# Changes to a minibinder against isochorismatase

The target is isochorismatase from Pseudomonadota.

Target sequence: MKIEKDAATLLVIDMQPKVLHPVPGHEAILANCAWLVELAEDLDVPVMFSSHYPRGLGPVSTRLLEQSPDASVLEKVHFSCVEAECLPDSDGSEQWILCGIEAHACVMLTALDLARAGKQVFVVADAIGSRSADDKALALQRMVQAGVTVVSREMVFFELLRRAGTPEFKACAGKYLQ

Starting binder sequence: GPFSGFDEEEIEFLFFYLEMFARHFLAQGDVGSEDDIEYAESLIDDLEDLIEALRAHGKTEQAEQLAELIEKLKRKLQ

Backbone model:
Amino acid sequence: MKIEKDAATLLVIDMQPKVLHPVPGHEAILANCAWLVELAEDLDVPVMFSSHYPRGLGPVSTRLLEQSPDASVLEKVHFSCVEAECLPDSDGSEQWILCGIEAHACVMLTALDLARAGKQVFVVADAIGSRSADDKALALQRMVQAGVTVVSREMVFFELLRRAGTPEFKACAGKYLQ
Amino acid sequence: GPFSGFDEEEIEFLFFYLEMFARHFLAQGDVGSEDDIEYAESLIDDLEDLIEALRAHGKTEQAEQLAELIEKLKRKLQ
């Protein structure tokens, strides 16, 4: 199965600087999440942010919020966004593209719950992270076993655009394919 | 302080997360960047604010644990 532009929502999980800083490679993860948010905005793919306990742990990255000023920022204290019931019930999205932190906690538990609910779930491996590389690796294995599709940022790009040479592809290729 | 008005459950959540972040930072190697210094300074500020809330809720032992973490963090930044 492939990502479909008209069926997909990008969910950016818990990209809060206070939570992010301890994650190895956090600068690259933030940049890759920003890349995904910008791509989603350019292609009219809905963007949502989750924030874990923001009253205590601070807000989602300003960099990300400024890229998608109309996106919902959903608050939770459950690890899974699905158990938190913070995702809209009437959302028509059948496909969920996940990025953010931590891969073995909020990202994985959300992915598993969405998959159990019958959604097509795509986790962006170069846009997730955990404090431990082993936890990230185990989370990816666990998500694959549950039917979650593992992708890279560029796979998202090509699956959303589908065809070389269109005006849309030409406008995006120089910006995202370096 | 900024945690004034937090209930006991919220304070226990903060204690868990801020203690974990502090211990994780202390377990890393040498402080490598200005970003690391700024992060640790922000963490110290949060820990000091949480100590105030912990004491207001009568949680003296937890407040003392965080005070020790703050001292370790400050030493690591020197």

All structures and outcomes here are computed predictions, not experimental measurements.

## Step 1: Phe13Gln and Asp36Tyr

The predicted effect of Phe13Gln with Asp36Tyr is that binding gets weaker. In the binder's first helix, Phe13 packs against the target's Tyr53 and Val77, while the polar Gln13 reaches only Tyr53. In the second helix, Tyr36 gives up the aspartate's hydrogen bond to target His21. Either loss could matter, and both changes are dropped.

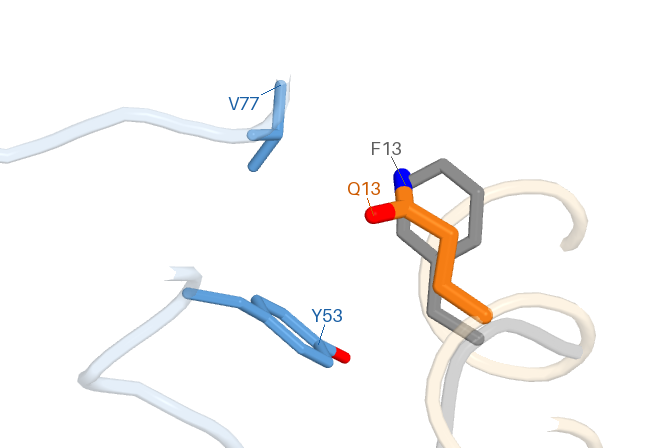
Phe13Gln beside target Tyr53 and Val77, with the old side chain gray, the new one orange and target residues blue. Here and below, any dashes link polar atoms that lie close in one sampled model; the description keeps to bonds found in a majority of the models.

## Step 2: Met20Leu and Asp35Ser

In the Met20Leu, Asp35Ser variant, the binder's predicted hold on the target is stronger. Leu20 only grazes target Arg131, which the methionine packs against. Asp35, in the second helix, sits near the target's Glu27, and neutral serine removes that meeting of negative charges. This relief may help, though neither change is tested alone. The variant becomes the parent sequence.

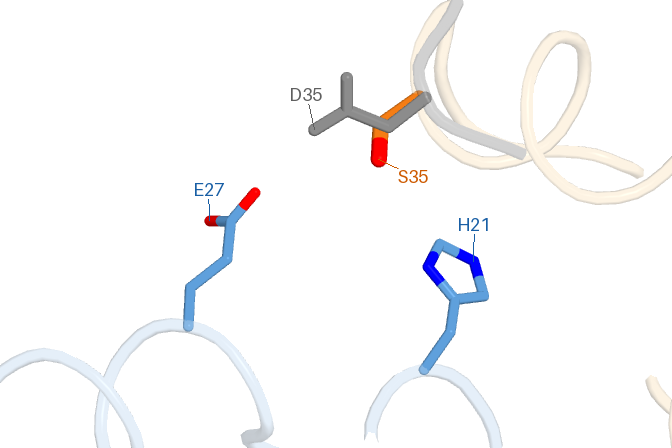
Asp35Ser with target His21 and Glu27.

## Step 3: Leu14Ala and Leu18Lys

Leu14Ala with Leu18Lys is predicted to render the binder far less potent at binding than the parent sequence. Both lie in the first helix. Ala14 keeps contact with target Tyr53, adding a backbone hydrogen bond, but no longer covers Gly56. The binder's new Lys18 hydrogen-bonds to that glycine's backbone, yet brings positive charge close to the target's own Lys18. Lost packing and repulsion plausibly outweigh the new bonds. Neither change is kept.

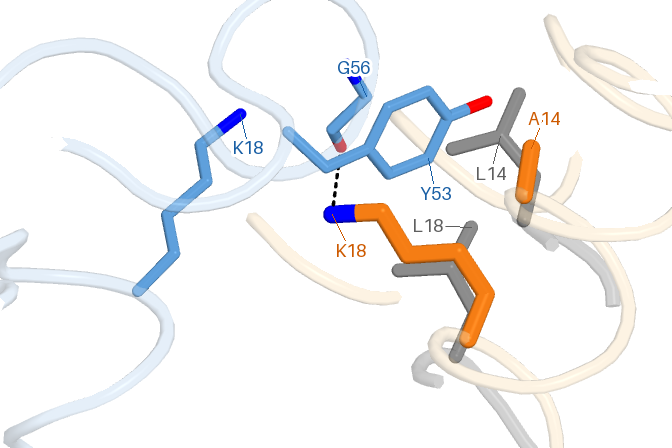
Leu14Ala and Leu18Lys with target Lys18, Tyr53 and Gly56.

## Step 4: Glu10Lys and Tyr39Phe

With Glu10Lys and Tyr39Phe, the complex is expected to form far less readily. The variant has no reliable bound arrangement, so any explanation rests on the old contacts. Glu10 forms a salt bridge with target Arg55, which lysine would repel. Tyr39 hydrogen-bonds to the backbone of target Lys18, presumably through the hydroxyl that phenylalanine lacks. The parent sequence stands.

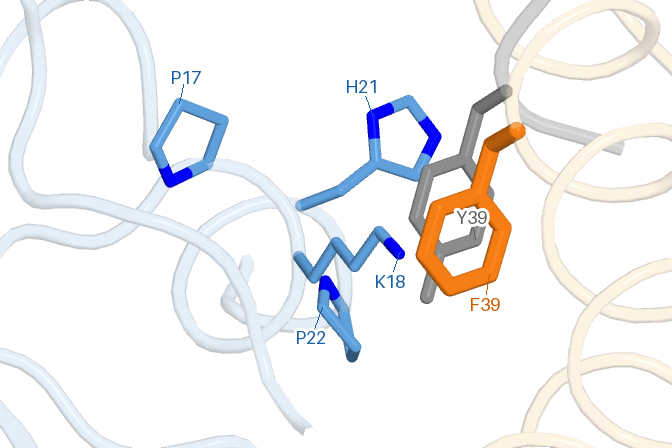
Tyr39Phe with target Pro17, Lys18, His21 and Pro22.

## Step 5: His24Gln and Asp46Tyr

The likely effect of His24Gln with Asp46Tyr is that predicted binding gets much weaker. Again, the binder cannot be placed with confidence. In the parent sequence, the His24 ring rests against target Pro22 and Arg131, and Asp46 forms a salt bridge with target Lys18. Glutamine has no ring and tyrosine no charge, so an anchor may be lost from each helix. Both changes are discarded.

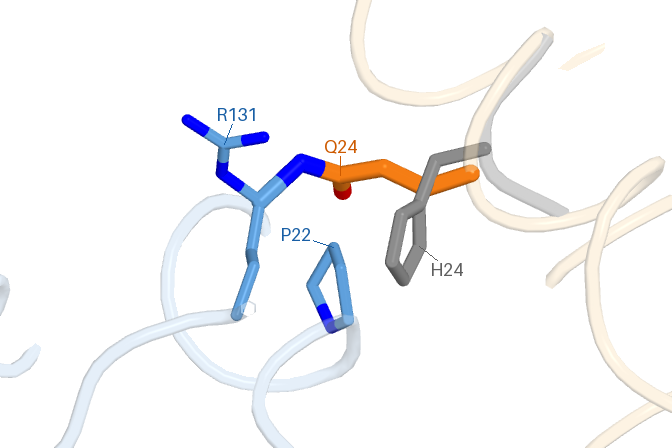
His24Gln with target Pro22 and Arg131.

## Step 6: Phe21Tyr and Ser35Asp

In the Phe21Tyr, Ser35Asp variant, the modelled hold on the target is about the same. Tyr21, in the first helix, keeps the packing on target Lys18 and Pro22 but loses Val19. Asp35 returns beside target Glu27, while the binder's Leu20 gains contact with Arg131. Either the repulsion is modest or something offsets it. The parent sequence is retained.

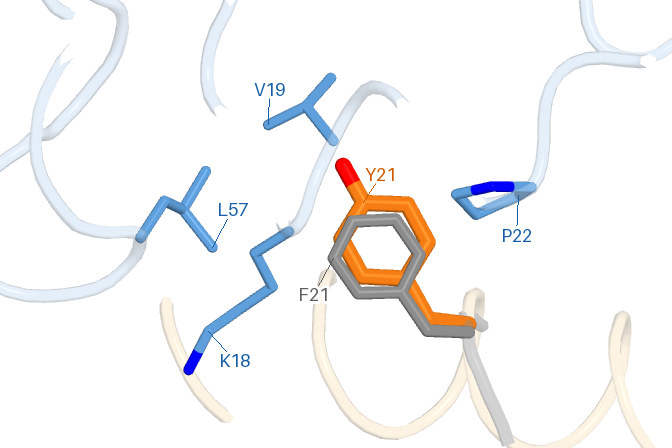
Phe21Tyr with target Lys18, Val19, Pro22 and Leu57.

## Step 7: Gly5Asp and Phe21Leu

Gly5Asp with Phe21Leu is expected to render the binder more potent at binding. In the binder's opening loop, Gly5 only brushes target Arg55, whereas Asp5 forms a salt bridge with it. The smaller Leu21 keeps target Lys18 but releases Val19 and Pro22, and the binder's Tyr17 gains packing on Tyr53. The new charge pair is a plausible contributor, though it is not isolated. Both changes carry forward.

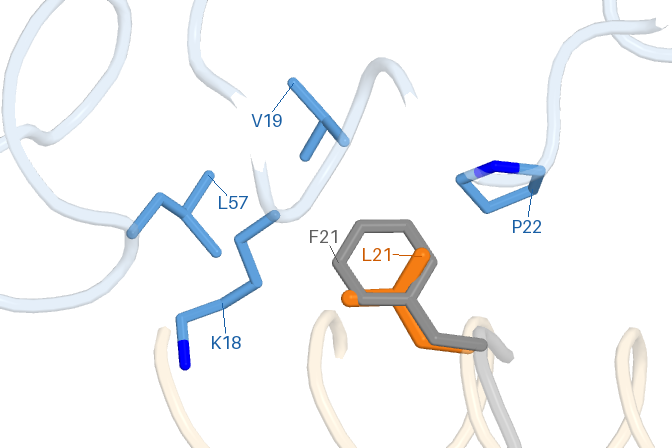
Phe21Leu with target Lys18, Val19, Pro22 and Leu57.

## Step 8: Tyr17His and Tyr39Leu

With Tyr17His and Tyr39Leu, the complex is predicted to form less readily. His17 retains packing on target Leu57 but loses Tyr53 and the hydrogen bond to His52. Leu39 lies against target Pro17, Lys18 and His21, without the tyrosine's backbone hydrogen bond. The binder shifts, making new contacts through its opening loop but breaking the salt bridge from Glu10 to target Arg55. The tyrosines may help fix its position, and both stay.

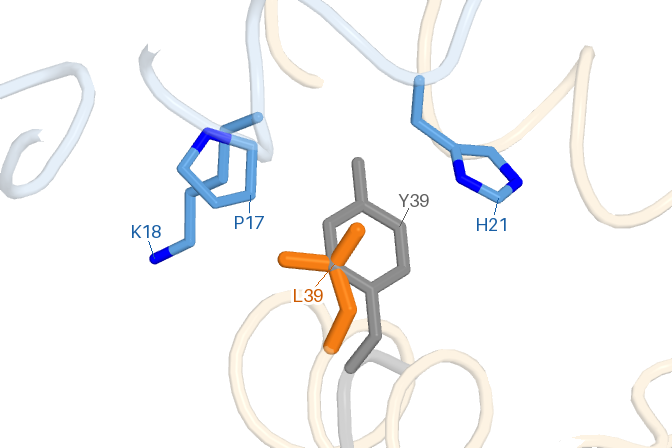
Tyr39Leu with target Pro17, Lys18 and His21, the old binder overlaid on the new pose.

## Step 9: Phe6Asn, Phe13Tyr and Leu14Ala

The expected effect of Phe6Asn, Phe13Tyr and Leu14Ala together is that binding gets far weaker. In the opening loop, Asn6 loses the phenylalanine's packing on target Arg55. Tyr13 adds contact with target Val77, but Ala14 again uncovers Gly56. Both alanine variants fare poorly, suggesting that position 14 needs bulk, although each carries other changes. None of the three is kept.

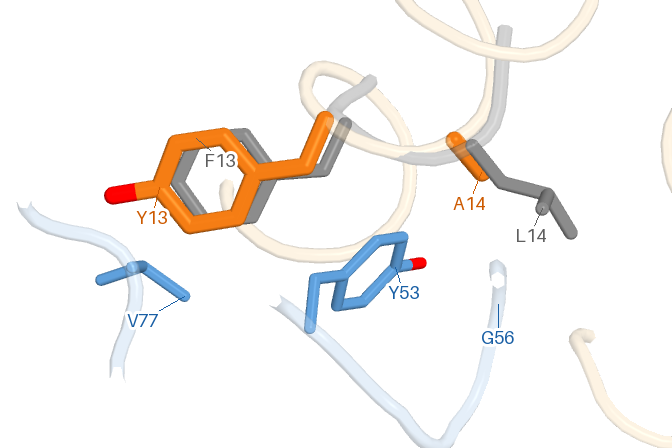
Phe13Tyr and Leu14Ala with target Tyr53, Gly56 and Val77.

## Step 10: Glu10Asp, Phe13Ile and Gln28His

In the Glu10Asp, Phe13Ile, Gln28His variant, the computed hold on the target is stronger. The shorter Asp10 preserves the salt bridge to target Arg55 and the backbone hydrogen bond with Tyr53, and adds a second hydrogen bond to Tyr53. Ile13 still packs on that tyrosine, though the binder's Tyr17 no longer does. Position 28 has no lasting contact either way. The extra bond may explain the gain, and all three changes enter the parent sequence.

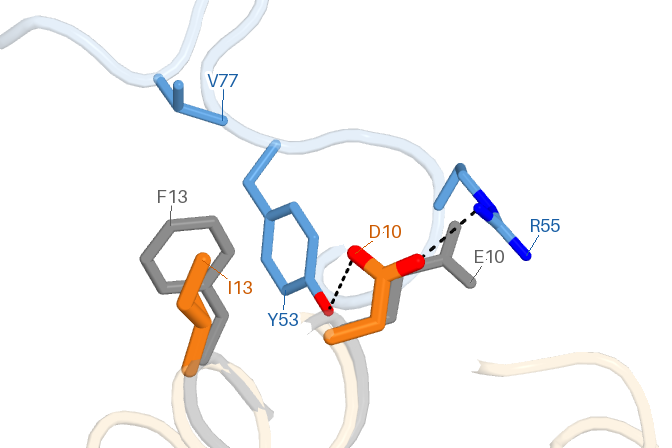
Glu10Asp and Phe13Ile with target Tyr53, Arg55 and Val77.

## Step 11: Glu12Asp and Leu14Met

Glu12Asp with Leu14Met is predicted to leave the binder about as potent at binding as the parent sequence. Neither acid at position 12 engages the target steadily. Met14 covers target Tyr53 and Gly56 as leucine does, consistent with a need for a sizeable nonpolar side chain. Neither change is adopted.

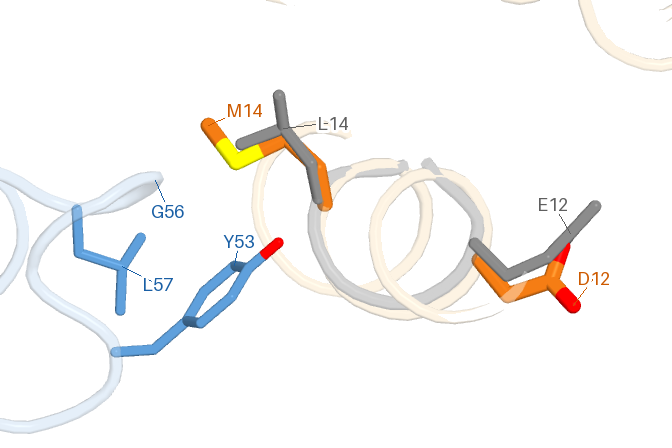
Leu14Met and Glu12Asp with target Tyr53, Gly56 and Leu57.

## Step 12: Ser4Ala and Asp36Asn

With Ser4Ala and Asp36Asn, the complex is expected to form about as readily. Loop position 4 makes no consistent contact. Asn36 keeps the hydrogen bond to target His21, which therefore seems not to need a charged partner. The binder's Asp10 gains packing on Arg55, while His24 loses Pro22. The parent sequence stays.

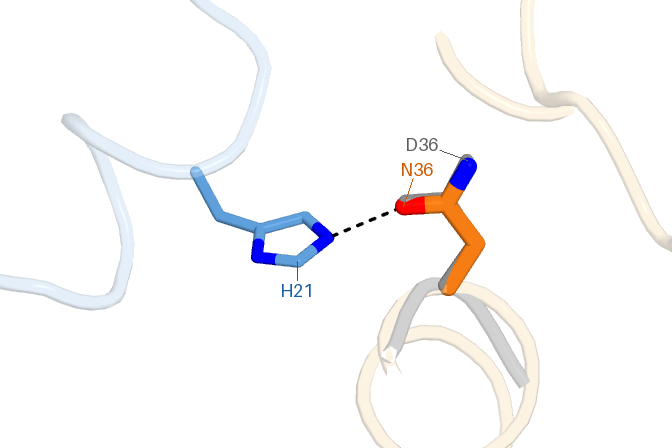
Asp36Asn with target His21.

## Step 13: Asp7Ser, Ser42Asp and Leu54Ala

Asp7Ser, Ser42Asp and Leu54Ala are predicted to make binding neither stronger nor weaker. Positions 7 and 54 have no stable target contact before or after. Ser42, in the second helix, skims target Lys18, but Asp42 forms no steady bond with it despite the opposite charge. The changes are set aside.

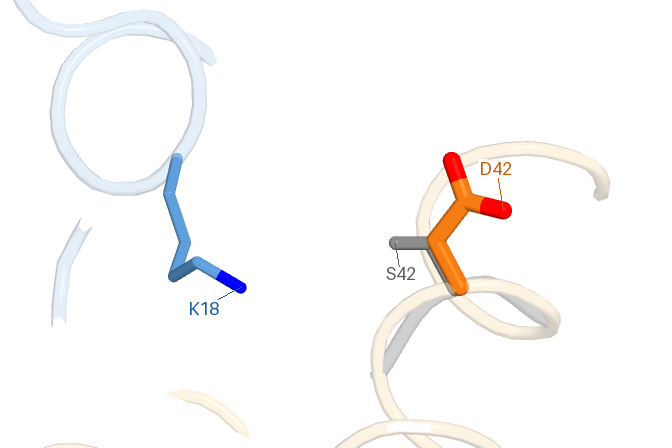
Ser42Asp with target Lys18.

## Step 14: Leu14Met, Ala22Thr and Asp36Asn

In the Leu14Met, Ala22Thr, Asp36Asn variant, the predicted hold is essentially unchanged. Met14 and Asn36 again preserve the contacts with target Tyr53, Gly56 and His21, and position 22 makes no lasting contact. The binder's His24 again slips off target Pro22, without evident cost. The parent sequence remains.

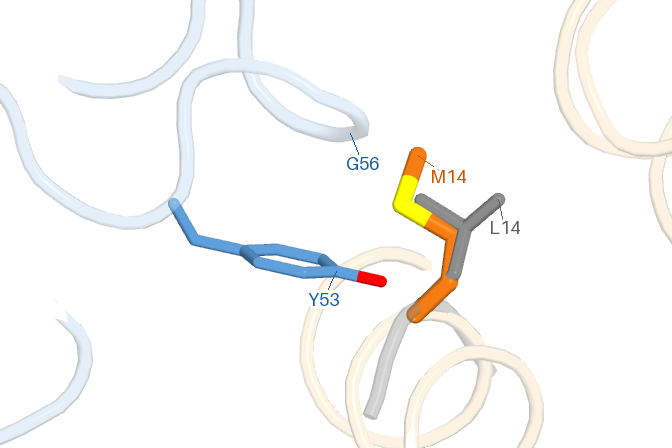
Leu14Met with target Tyr53 and Gly56.

## Step 15: Ser35Leu and Tyr39Thr

Ser35Leu with Tyr39Thr is expected to render the binder much less potent at binding. Leu35 packs on target His21 and Thr39 hydrogen-bonds to it. However, the short threonine loses the tyrosine's packing on target Lys18, His21 and Pro22, along with its backbone hydrogen bond. The binder's Asp10 also loses a hydrogen bond to Tyr53. The new contacts apparently cannot compensate, and both changes are dropped.

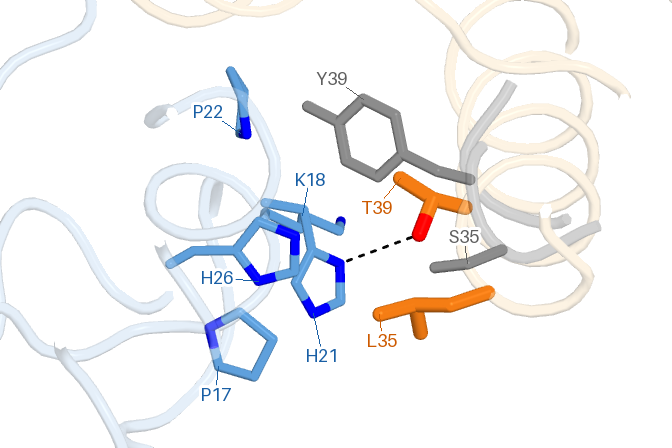
Tyr39Thr and Ser35Leu with target Pro17, Lys18, His21, Pro22 and His26.

## The final design

The best design comes from step 10 and carries Gly5Asp, Glu10Asp, Phe13Ile, Met20Leu, Phe21Leu, Gln28His and Asp35Ser. It is predicted to bind far better than the starting binder, with a confidently modelled interface.

Final binder sequence: GPFSDFDEEDIEILFFYLELLARHFLAHGDVGSESDIEYAESLIDDLEDLIEALRAHGKTEQAEQLAELIEKLKRKLQ

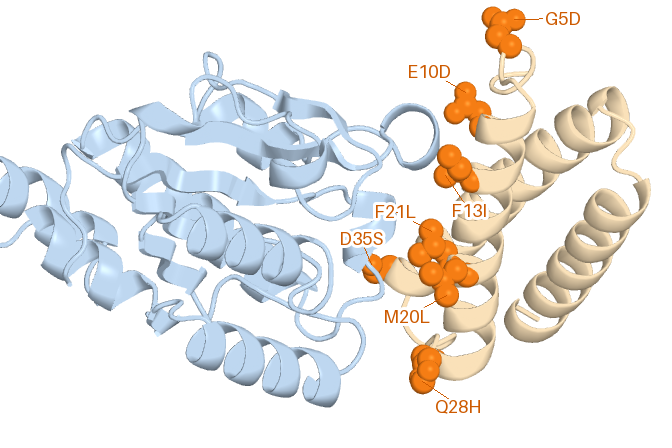
The final complex, with the target pale blue, the binder pale orange and side chains that differ from the start as orange spheres.

## What this target wants from a binder

Around the target's Tyr53, Arg55 and Gly56, the predictions favor an acid at binder position 10, phenylalanine at 6, a nonpolar residue at 13, and leucine or methionine at 14. Asp5 may help, though its salt bridge is not among the final contacts. Farther along the first helix, they favor Tyr17 against target His52 and Leu57, and His24 against Pro22 and Arg131. Leucine suffices at 21.

In the second helix, they favor Tyr39 across target Lys18, His21 and Pro22, Asp46 opposite Lys18, and aspartate or asparagine at 36 to bond with His21. Every variant replacing Tyr39 fares worse.

The predictions argue against positive charge facing target Lys18 or Arg55, alanine at binder position 14 and, more tentatively, an acid near target Glu27. Because the changes come in groups, each single-residue preference remains an inference.